Q: The target is a DUF952 domain-containing protein from Actinomycetota, or possibly one domain of it, and the binder is a nanobody.

Target sequence: MIFHIADRDRWLRSCVEGSYTASTTGVELADEGFIHLSTPQQVPGVVERFYRGMTNLVLLHVDETRLTAPLVYEQLAGAPEPFPHLYGPLNIDAVVHIDDPFPPPTLSVRTG

Starting nanobody: QVQLVESGGGLVQAGGSLRLSCAASGRTSSIYVMGWFRQAPGKEREIVGAIEWDGGSTYYADSVRGRVTISRDYAQNTVYLQMNSLKPEDTAVYYCAAVGIDYLGGSTLFRFKNYWGQGTQVTVSS

Backbone model:
């Protein structure tokens, strides 16, 4: 199981269109050349580095055996470990679970 | 397992307004997202907008920015597309679409299912 952090509005559009072409915050597949994905262990670090303080996010759970575009685990220069990179659109039917909202809300108690 | 029926299409003058409806039936509890597409003659089908069914979050394509509103009647399983300030280039067949969730037996994993309506013609005259 691998994961993708998505803007909720972009995800809604992609659900009805049948494919998803955003990579990271504000970066398109066409510009980056691939979609960034994460292993379960990599998600907290990606949140802190690239999505800190952002709202309106969902976490897509992706079954890599259902992907139609090439998936390559590769360590690019400056990265501490290999990351899964999807070289093409994310087909919607590869998504098998969604966390919404993401990150999950923290319980807060406010007094007066 | 979800059936979608559009209504409300027709002929309207430029500058006018029109409200499209899409009634869902069948396994409507599985609906996750509903949306509207359109296809003008000689053009590819394009998204108009979408709504997340439970939360009500909406998305609108730039081509219709500020001129359309998607809303839903949760109790009637119906999504609406309100179109205002219509232009001749809005002439198209408008399609309702839905994305449903089917859970795999004995699992928290799911698959998406896509459903389409038959389309309804909107014609905007000058």
């Amino acid at each position: 199981m691998i994961f993708h952090i998505a803007d909720r509005d972009r995800w809604l559009r992609s659900c009805v269109e049948g494919s998803y072409t955003a990579s990271t915050t504000g970066v398109e597949l066409a510009d980056e050349g691939f979609i960034h994905l994460s292993t379960p262990q990599q998600v907290p670090g990606v949140v802190e580095r690239f999505y800190r303080g952002m709202t309106n996010l969902v976490l897509l759970h992706v079954d890599e055996t259902r992907l139609t575009a090439p998936l390559v685990y590769e360590q690019l220069a400056g990265a501490p470990e290999p990351f899964p990179h999807l070289y093409g659109p994310l087909n919607i039917d590869a998504v098998v679970h969604i966390d919404d909202p993401f990150p999950p809300p923290t319980l807060s108690v406010r007094t007066g | 397992q979800v059936q979608l029926v559009e209504s409300g299409g027709g002929l309207v003058q430029a500058g006018g307004s029109l409200r499209l409806s899409c009634a869902a039936s069948g396994r409507t509890s599985s609906i996750y997202v509903m949306g509207w597409f359109r296809q003008a003659p000689g053009k590819e089908r394009e998204i108009v907008g979408a709504i997340e069914w439970d939360g009500g979050s909406t998305y609108y394509a730039d081509s219709v920015r500020g001129r359309v509103t998607i809303s839903r009647d949760y109790a009637q399983n119906t999504v609406y597309l309100q179109m205002n300030s219509l232009k001749p280039e809005d002439t198209a067949v408008y399609y309702c679409a839905a994305v449903g969730i089917d859970y795999l037996g004995g699992s928290t994993l799911f698959r998406f299912k896509n459903y389409w309506g038959q389309g309804t013609q909107v014609t905007v005259s000058s």

Where do they meet?

A: On a target helix running from Arg8 to Glu17, and a neighboring strand comprising Val96, His97 and Ile98. The nanobody's Tyr32 hydrogen-bonds to target Trp11, its CDR2 and framework cover the helix, and its Phe110 pairs backbone to backbone with target Val96. Numbering is sequential along each chain, with no antibody scheme. All structures and binding outcomes here come from computer predictions, with nothing measured.

Q: How does the mutant G55R+I101R fare?

A: It is predicted to improve binding and becomes the template. In CDR2, Gly55 has no lasting contact, whereas Arg55 forms a salt bridge with target Asp100 and lies against target Arg8, despite their like charges. Position 101 in CDR3 makes no stable contact before or after. Arg55 is the likelier contributor, though the changes are not separated.

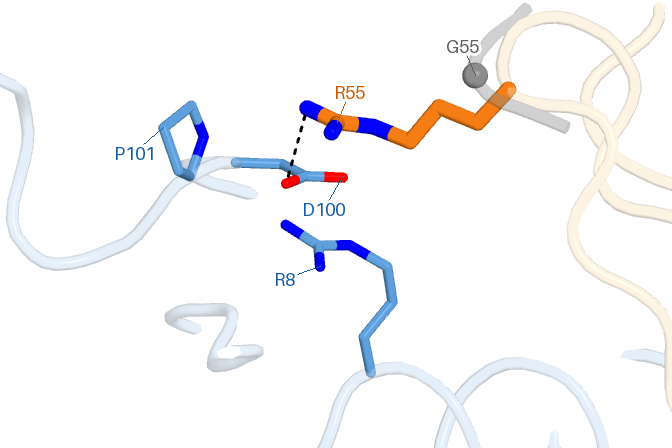
G55R near target Arg8, Asp100 and Pro101, with the old side chain in gray, the new in orange and target residues in blue. In every panel, a dashed line is a polar contact in that particular model; the text goes by what most predictions agree on, which may be fewer bonds.

Q: What about F110L+F112L in CDR3?

A: Predicted binding is about the same, so the template stays. Leu110 keeps the backbone pairing with target Val96 and gains a backbone hydrogen bond to Arg66, but lets go of His97 and Ile98. Leu112 holds target Trp11 and Ile92 while losing Cys15 and Val95. Smaller hydrophobic side chains seem adequate here.

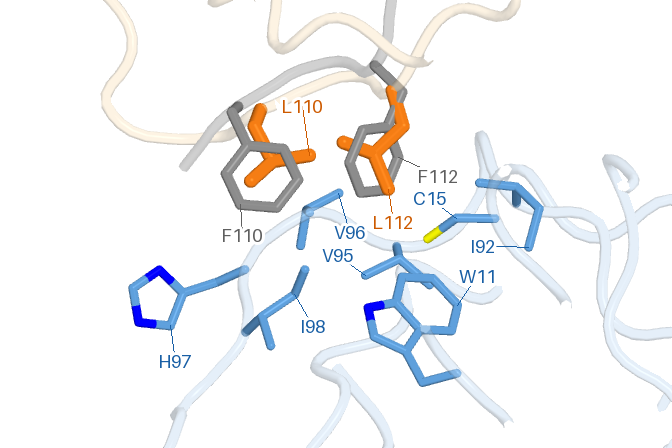
F110L+F112L with target Trp11, Cys15, Ile92 and Val95 through Ile98.

Q: And R55K+S57T in CDR2?

A: The prediction hardly moves, and neither change is kept. Lys55 preserves the salt bridge to target Asp100, although it no longer rests on Arg8. Ser57 only grazes target Leu12, and Thr57 merely brushes that residue and Asp9. Similar chemistry probably explains the similar result.

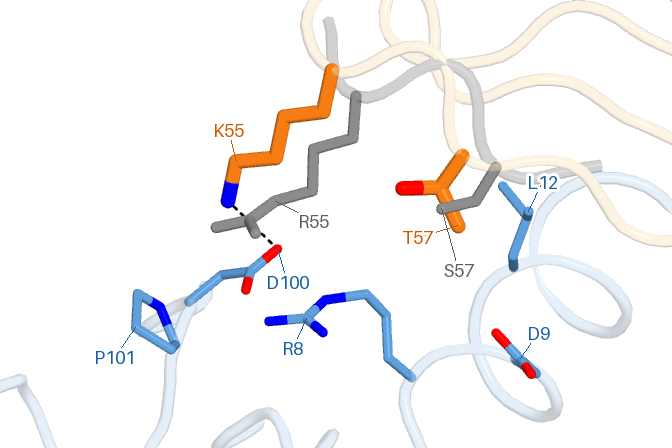
R55K+S57T with target Arg8, Asp9, Leu12 and Asp100.

Q: What does Y32N do in CDR1?

A: It comes out far behind in the prediction and is dropped. Tyr32 hydrogen-bonds to target Trp11 and sits against Cys15 and Ile98, linking helix and strand. Asparagine is probably too short and polar to fill that role, although the mutant yields no reliable pose to inspect.

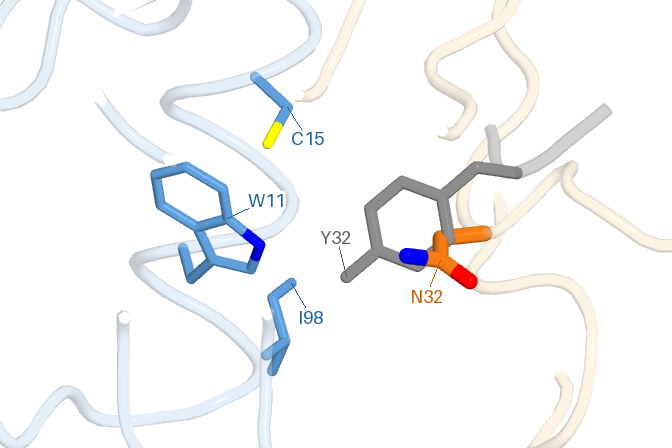
Y32N with target Trp11, Cys15 and Ile98.

Q: How about Y59I+N114R?

A: This mutant comes out ahead in the prediction and is the new template. In CDR2, Ile59 gives up the tyrosine's hydrogen bond to target Arg13 but touches both Arg13 and Asp9. In CDR3, Asn114 has no persistent partner, while Arg114 hydrogen-bonds to the backbone of target Val16 and Glu17 and contacts Val16 and Gly18. Exposed carbonyls at a helix end suit arginine, but either change could be responsible.

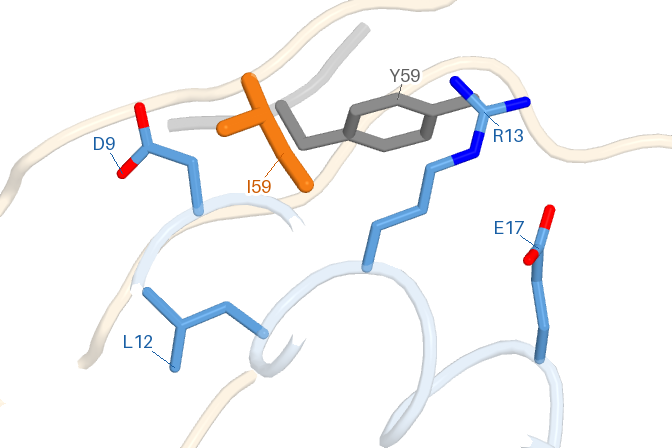
Y59I with target Asp9, Leu12, Arg13 and Glu17.

Q: What happens with R55W+I59Y?

A: It is predicted to impair binding, so the template stands. Trp55 finds no stable contact, giving up the salt bridge to target Asp100. The restored Tyr59 touches target Arg13 without its earlier hydrogen bond, and misses Asp9. The nanobody's Glu52 also loses its salt bridge to target Arg8. The cost cannot be assigned to one change.

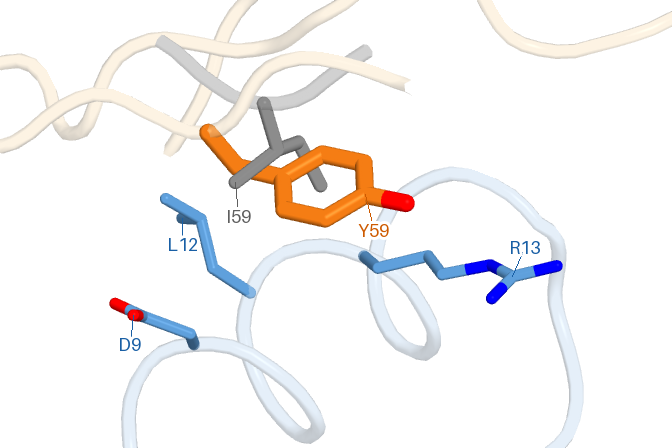
I59Y with target Asp9, Leu12 and Arg13.

Q: What does the charge reversal R111D do in CDR3?

A: Predicted binding is essentially unchanged, and Arg111 stays. Arginine sits near the like charge of target Arg66 but forms a salt bridge with Asp93. Aspartate bridges to Arg66 instead. With both charges available on the target, the mutant seems simply to swap partners.

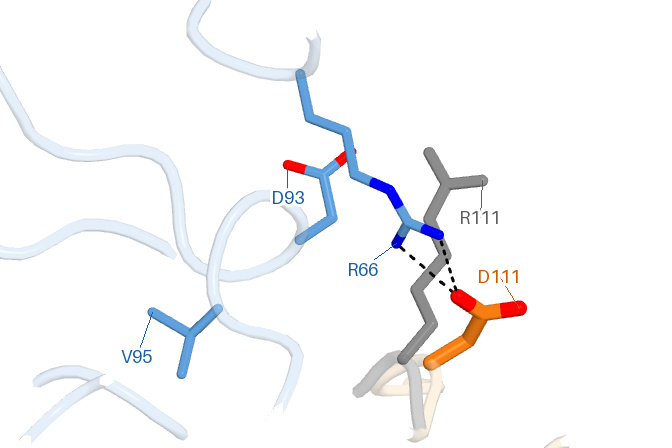
R111D with target Arg66, Asp93 and Val95.

Q: And E52Y in CDR2?

A: The prediction has it improving binding, and it joins the template. Glu52 touches target Leu12 and forms a salt bridge with Arg8, but lies close to the negative Asp100. Tyr52 hydrogen-bonds to the Arg8 backbone and lies across Arg8, Trp11 and Leu12. The nanobody's Val33, Ala50 and Ile59 also gain contact with Leu12. Better burial of the helix and relief of charge repulsion plausibly outweigh the lost salt bridge.

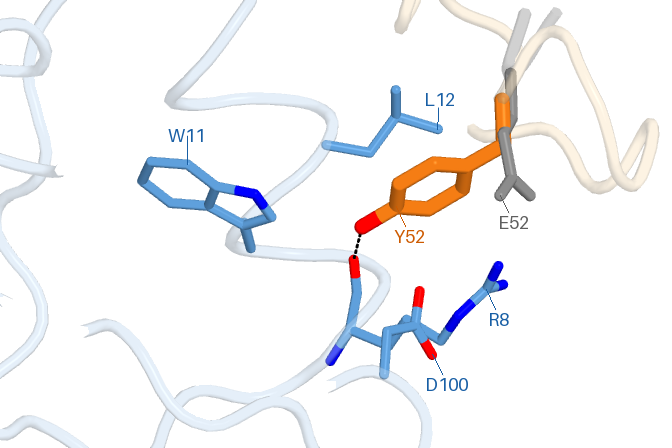
E52Y with target Arg8, Trp11, Leu12 and Asp100.

Q: What comes of G35Q, at the end of CDR1?

A: Binding is predicted to be severely impaired, and the change is discarded. Gly35 only just reaches target Val16, and with glutamine no dependable pose emerges. The absence of a side chain may leave room that Val16, or the nanobody's own neighboring residues, need.

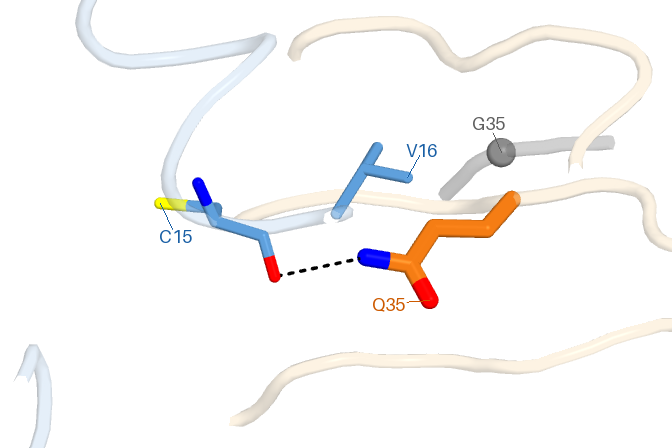
G35Q with target Cys15 and Val16.

Q: How does R55Y compare with the template?

A: It comes out about level in the prediction, so Arg55 remains. Tyrosine still touches target Asp100 but loses the salt bridge and the hydrogen bond to its backbone. It also removes a positive charge from beside target Arg8, which may compensate. The salt bridge therefore looks dispensable in this template.

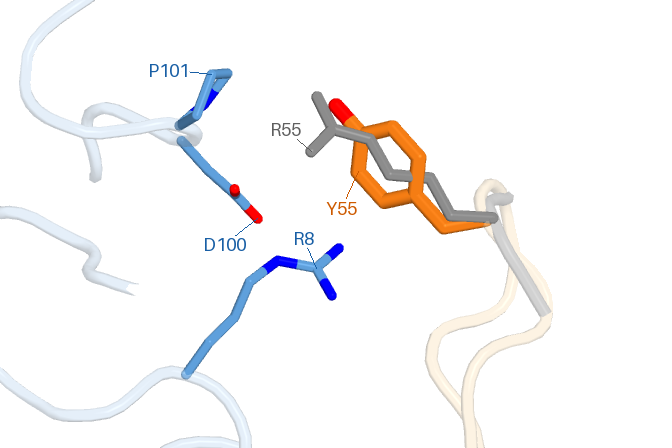
R55Y with target Arg8, Asp100 and Pro101.

Q: What about Y52E+F112R?

A: That mutant falls far behind in the prediction and is set aside. Glu52 regains its salt bridge to target Arg8, but loses Trp11 and again sits near Asp100. Arg112 abandons the hydrophobic patch of target Trp11, Cys15, Ile92 and Val95, touching only Asp93. Undoing E52Y should cost something by itself, and a charge poorly suited to that patch probably adds to the loss.

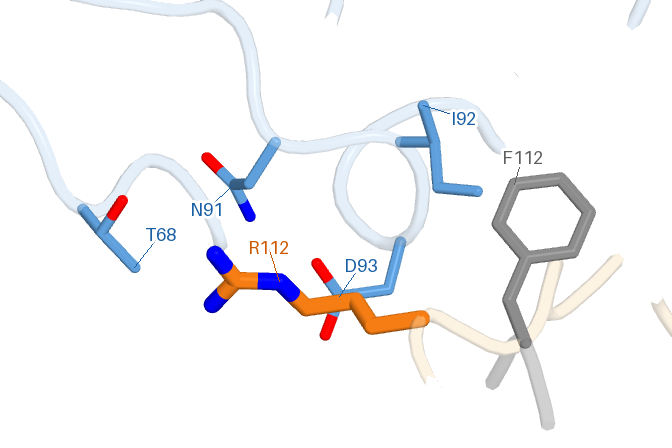
F112R with target Thr68, Asn91, Ile92 and Asp93, the old binder laid onto the new pose.

Q: And Y52L+F110Y?

A: It is predicted to impair binding and is not carried forward. Leu52 touches only target Leu12, losing Trp11 and Arg8. Tyr110 keeps the Val96 pairing and trades its packing against target Ile98 for a hydrogen bond to that residue's backbone. The reduced coverage at position 52 is a plausible cause, though the tyrosine at 110 may contribute.

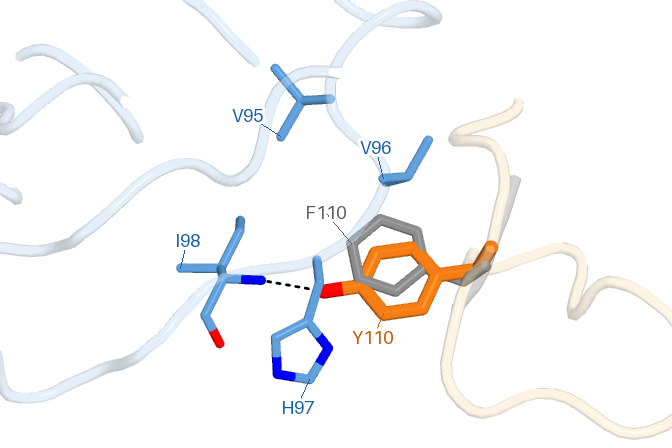
F110Y with target Val95, Val96, His97 and Ile98.

Q: What is the result for R111K+F112L?

A: There is no clear difference in predicted binding, and the template holds. Lys111 moves away from target Arg66 to touch Asp93. Leu112 again keeps target Trp11 and Ile92 while giving up Cys15 and Val95. Together with the earlier leucine mutant, this suggests that position 112 does not need a ring.

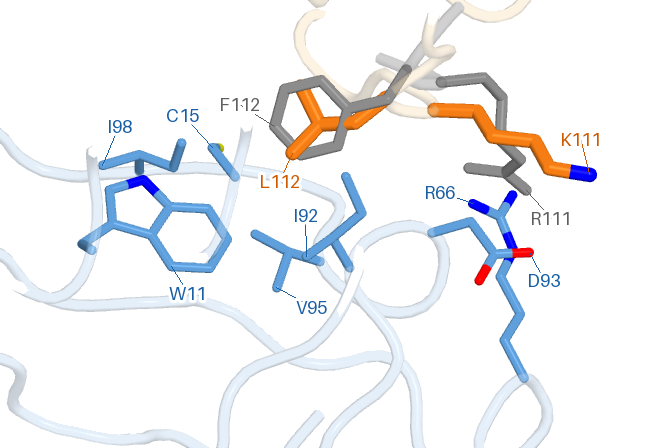
R111K+F112L with target Trp11, Cys15, Arg66, Ile92, Asp93 and Val95.

Q: How does Y32F+A50L do?

A: The prediction puts it far behind, and both changes are dropped. No trustworthy pose is available, so only the template offers clues. Phenylalanine lacks the hydroxyl with which Tyr32 can hydrogen-bond to target Trp11. In CDR2, Ala50 already touches target Leu12 and Val16, so leucine may crowd them. Either change might suffice.

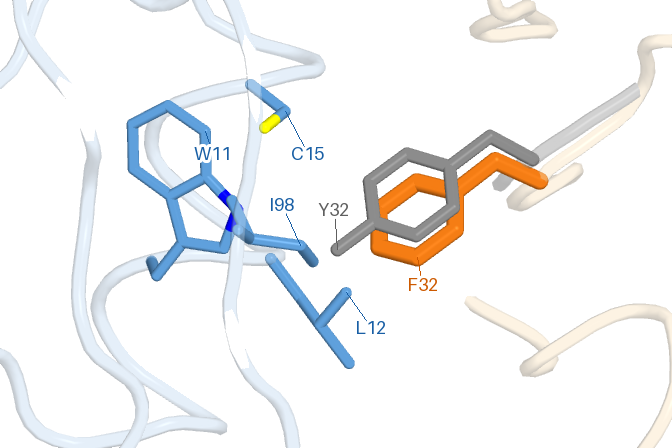
Y32F with target Trp11, Leu12, Cys15 and Ile98.

Q: What about V33I+R55W?

A: It comes out behind in the prediction, leaving the template as it is. In CDR1, Val33 meets target Leu12, Cys15 and Val16, while the larger Ile33 loses Val16. Trp55 rests on target Arg8 and leaves Asp100. The nanobody's Tyr32 and Phe112 also lose target Cys15, hinting at a disturbed fit. Both mutants carrying Trp55 trail in the prediction, but each has another change too.

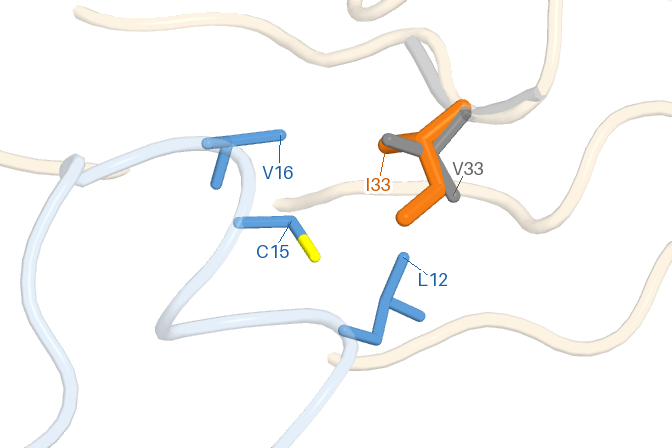
V33I with target Leu12, Cys15 and Val16.

Q: And G35R+R114W?

A: It is predicted to impair binding greatly and is not kept. The mutant has no convincing pose. Arg35 puts a long side chain where glycine just meets target Val16, and Trp114 replaces an arginine that in this template hydrogen-bonds to the backbone of target Cys15 and Val16. Given the G35Q result, crowding at 35 could be enough, so the effect of Trp114 is unknown.

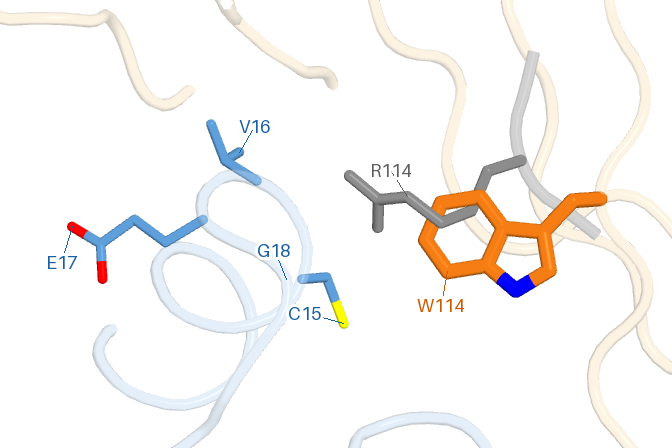
R114W with target Cys15, Val16, Glu17 and Gly18.

Q: What does M34Y+T108L do?

A: It leaves predicted binding much as it is, and the template is retained. In CDR1, position 34 scarcely reaches target Val16 with either side chain. In CDR3, Leu108 keeps the hydrogen bond that Thr108 makes to target His97. That bond uses the nanobody's backbone, which probably explains the tolerance.

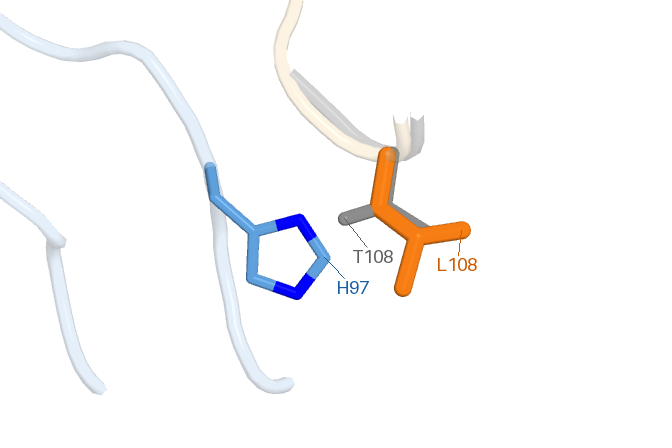
T108L with target His97.

Q: Which design is best overall?

A: The one carrying E52Y+G55R+Y59I+I101R+N114R. It comes out far ahead of the start in the prediction, with a confidently modelled interface.

Final nanobody: QVQLVESGGGLVQAGGSLRLSCAASGRTSSIYVMGWFRQAPGKEREIVGAIYWDRGSTIYADSVRGRVTISRDYAQNTVYLQMNSLKPEDTAVYYCAAVGRDYLGGSTLFRFKRYWGQGTQVTVSS

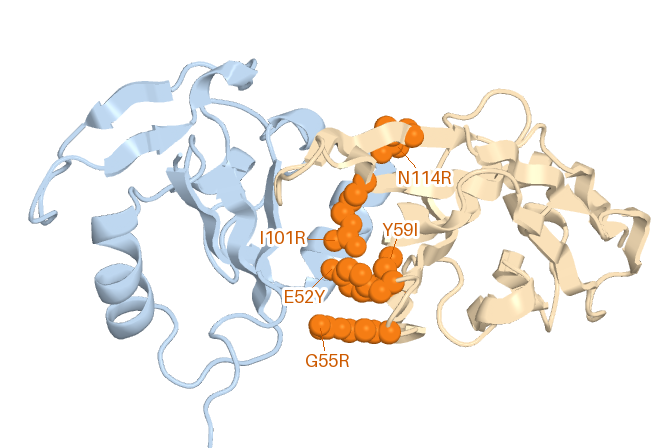
The final complex, with the target in pale blue, the binder in pale orange and side chains that differ from the start as orange spheres.

Q: So what does this target want from a binder?

A: The predictions favor close, largely hydrophobic coverage of its helix at Trp11, Leu12, Cys15 and Val16. On the nanobody, that means tyrosines at 32 and 52, each combining ring contacts with a hydrogen bond, and glycine at 35. Val33 and Ala50 also look worth keeping small, though neither is changed alone. Along the target strand, the favored designs keep the backbone pairing of position 110 with Val96, and a hydrophobic residue at 112, either phenylalanine or leucine.

Around the rim, the predictions favor the combination of Arg55 by target Asp100, Ile59 on the helix and Arg114 at its end, with individual shares unresolved. Position 55 also accepts lysine or tyrosine, and 111 takes either charge. They argue against asparagine at 32, long side chains at 35 and glutamate at 52 and, less certainly, against arginine at 112, leucine at 52 and tryptophan at 55.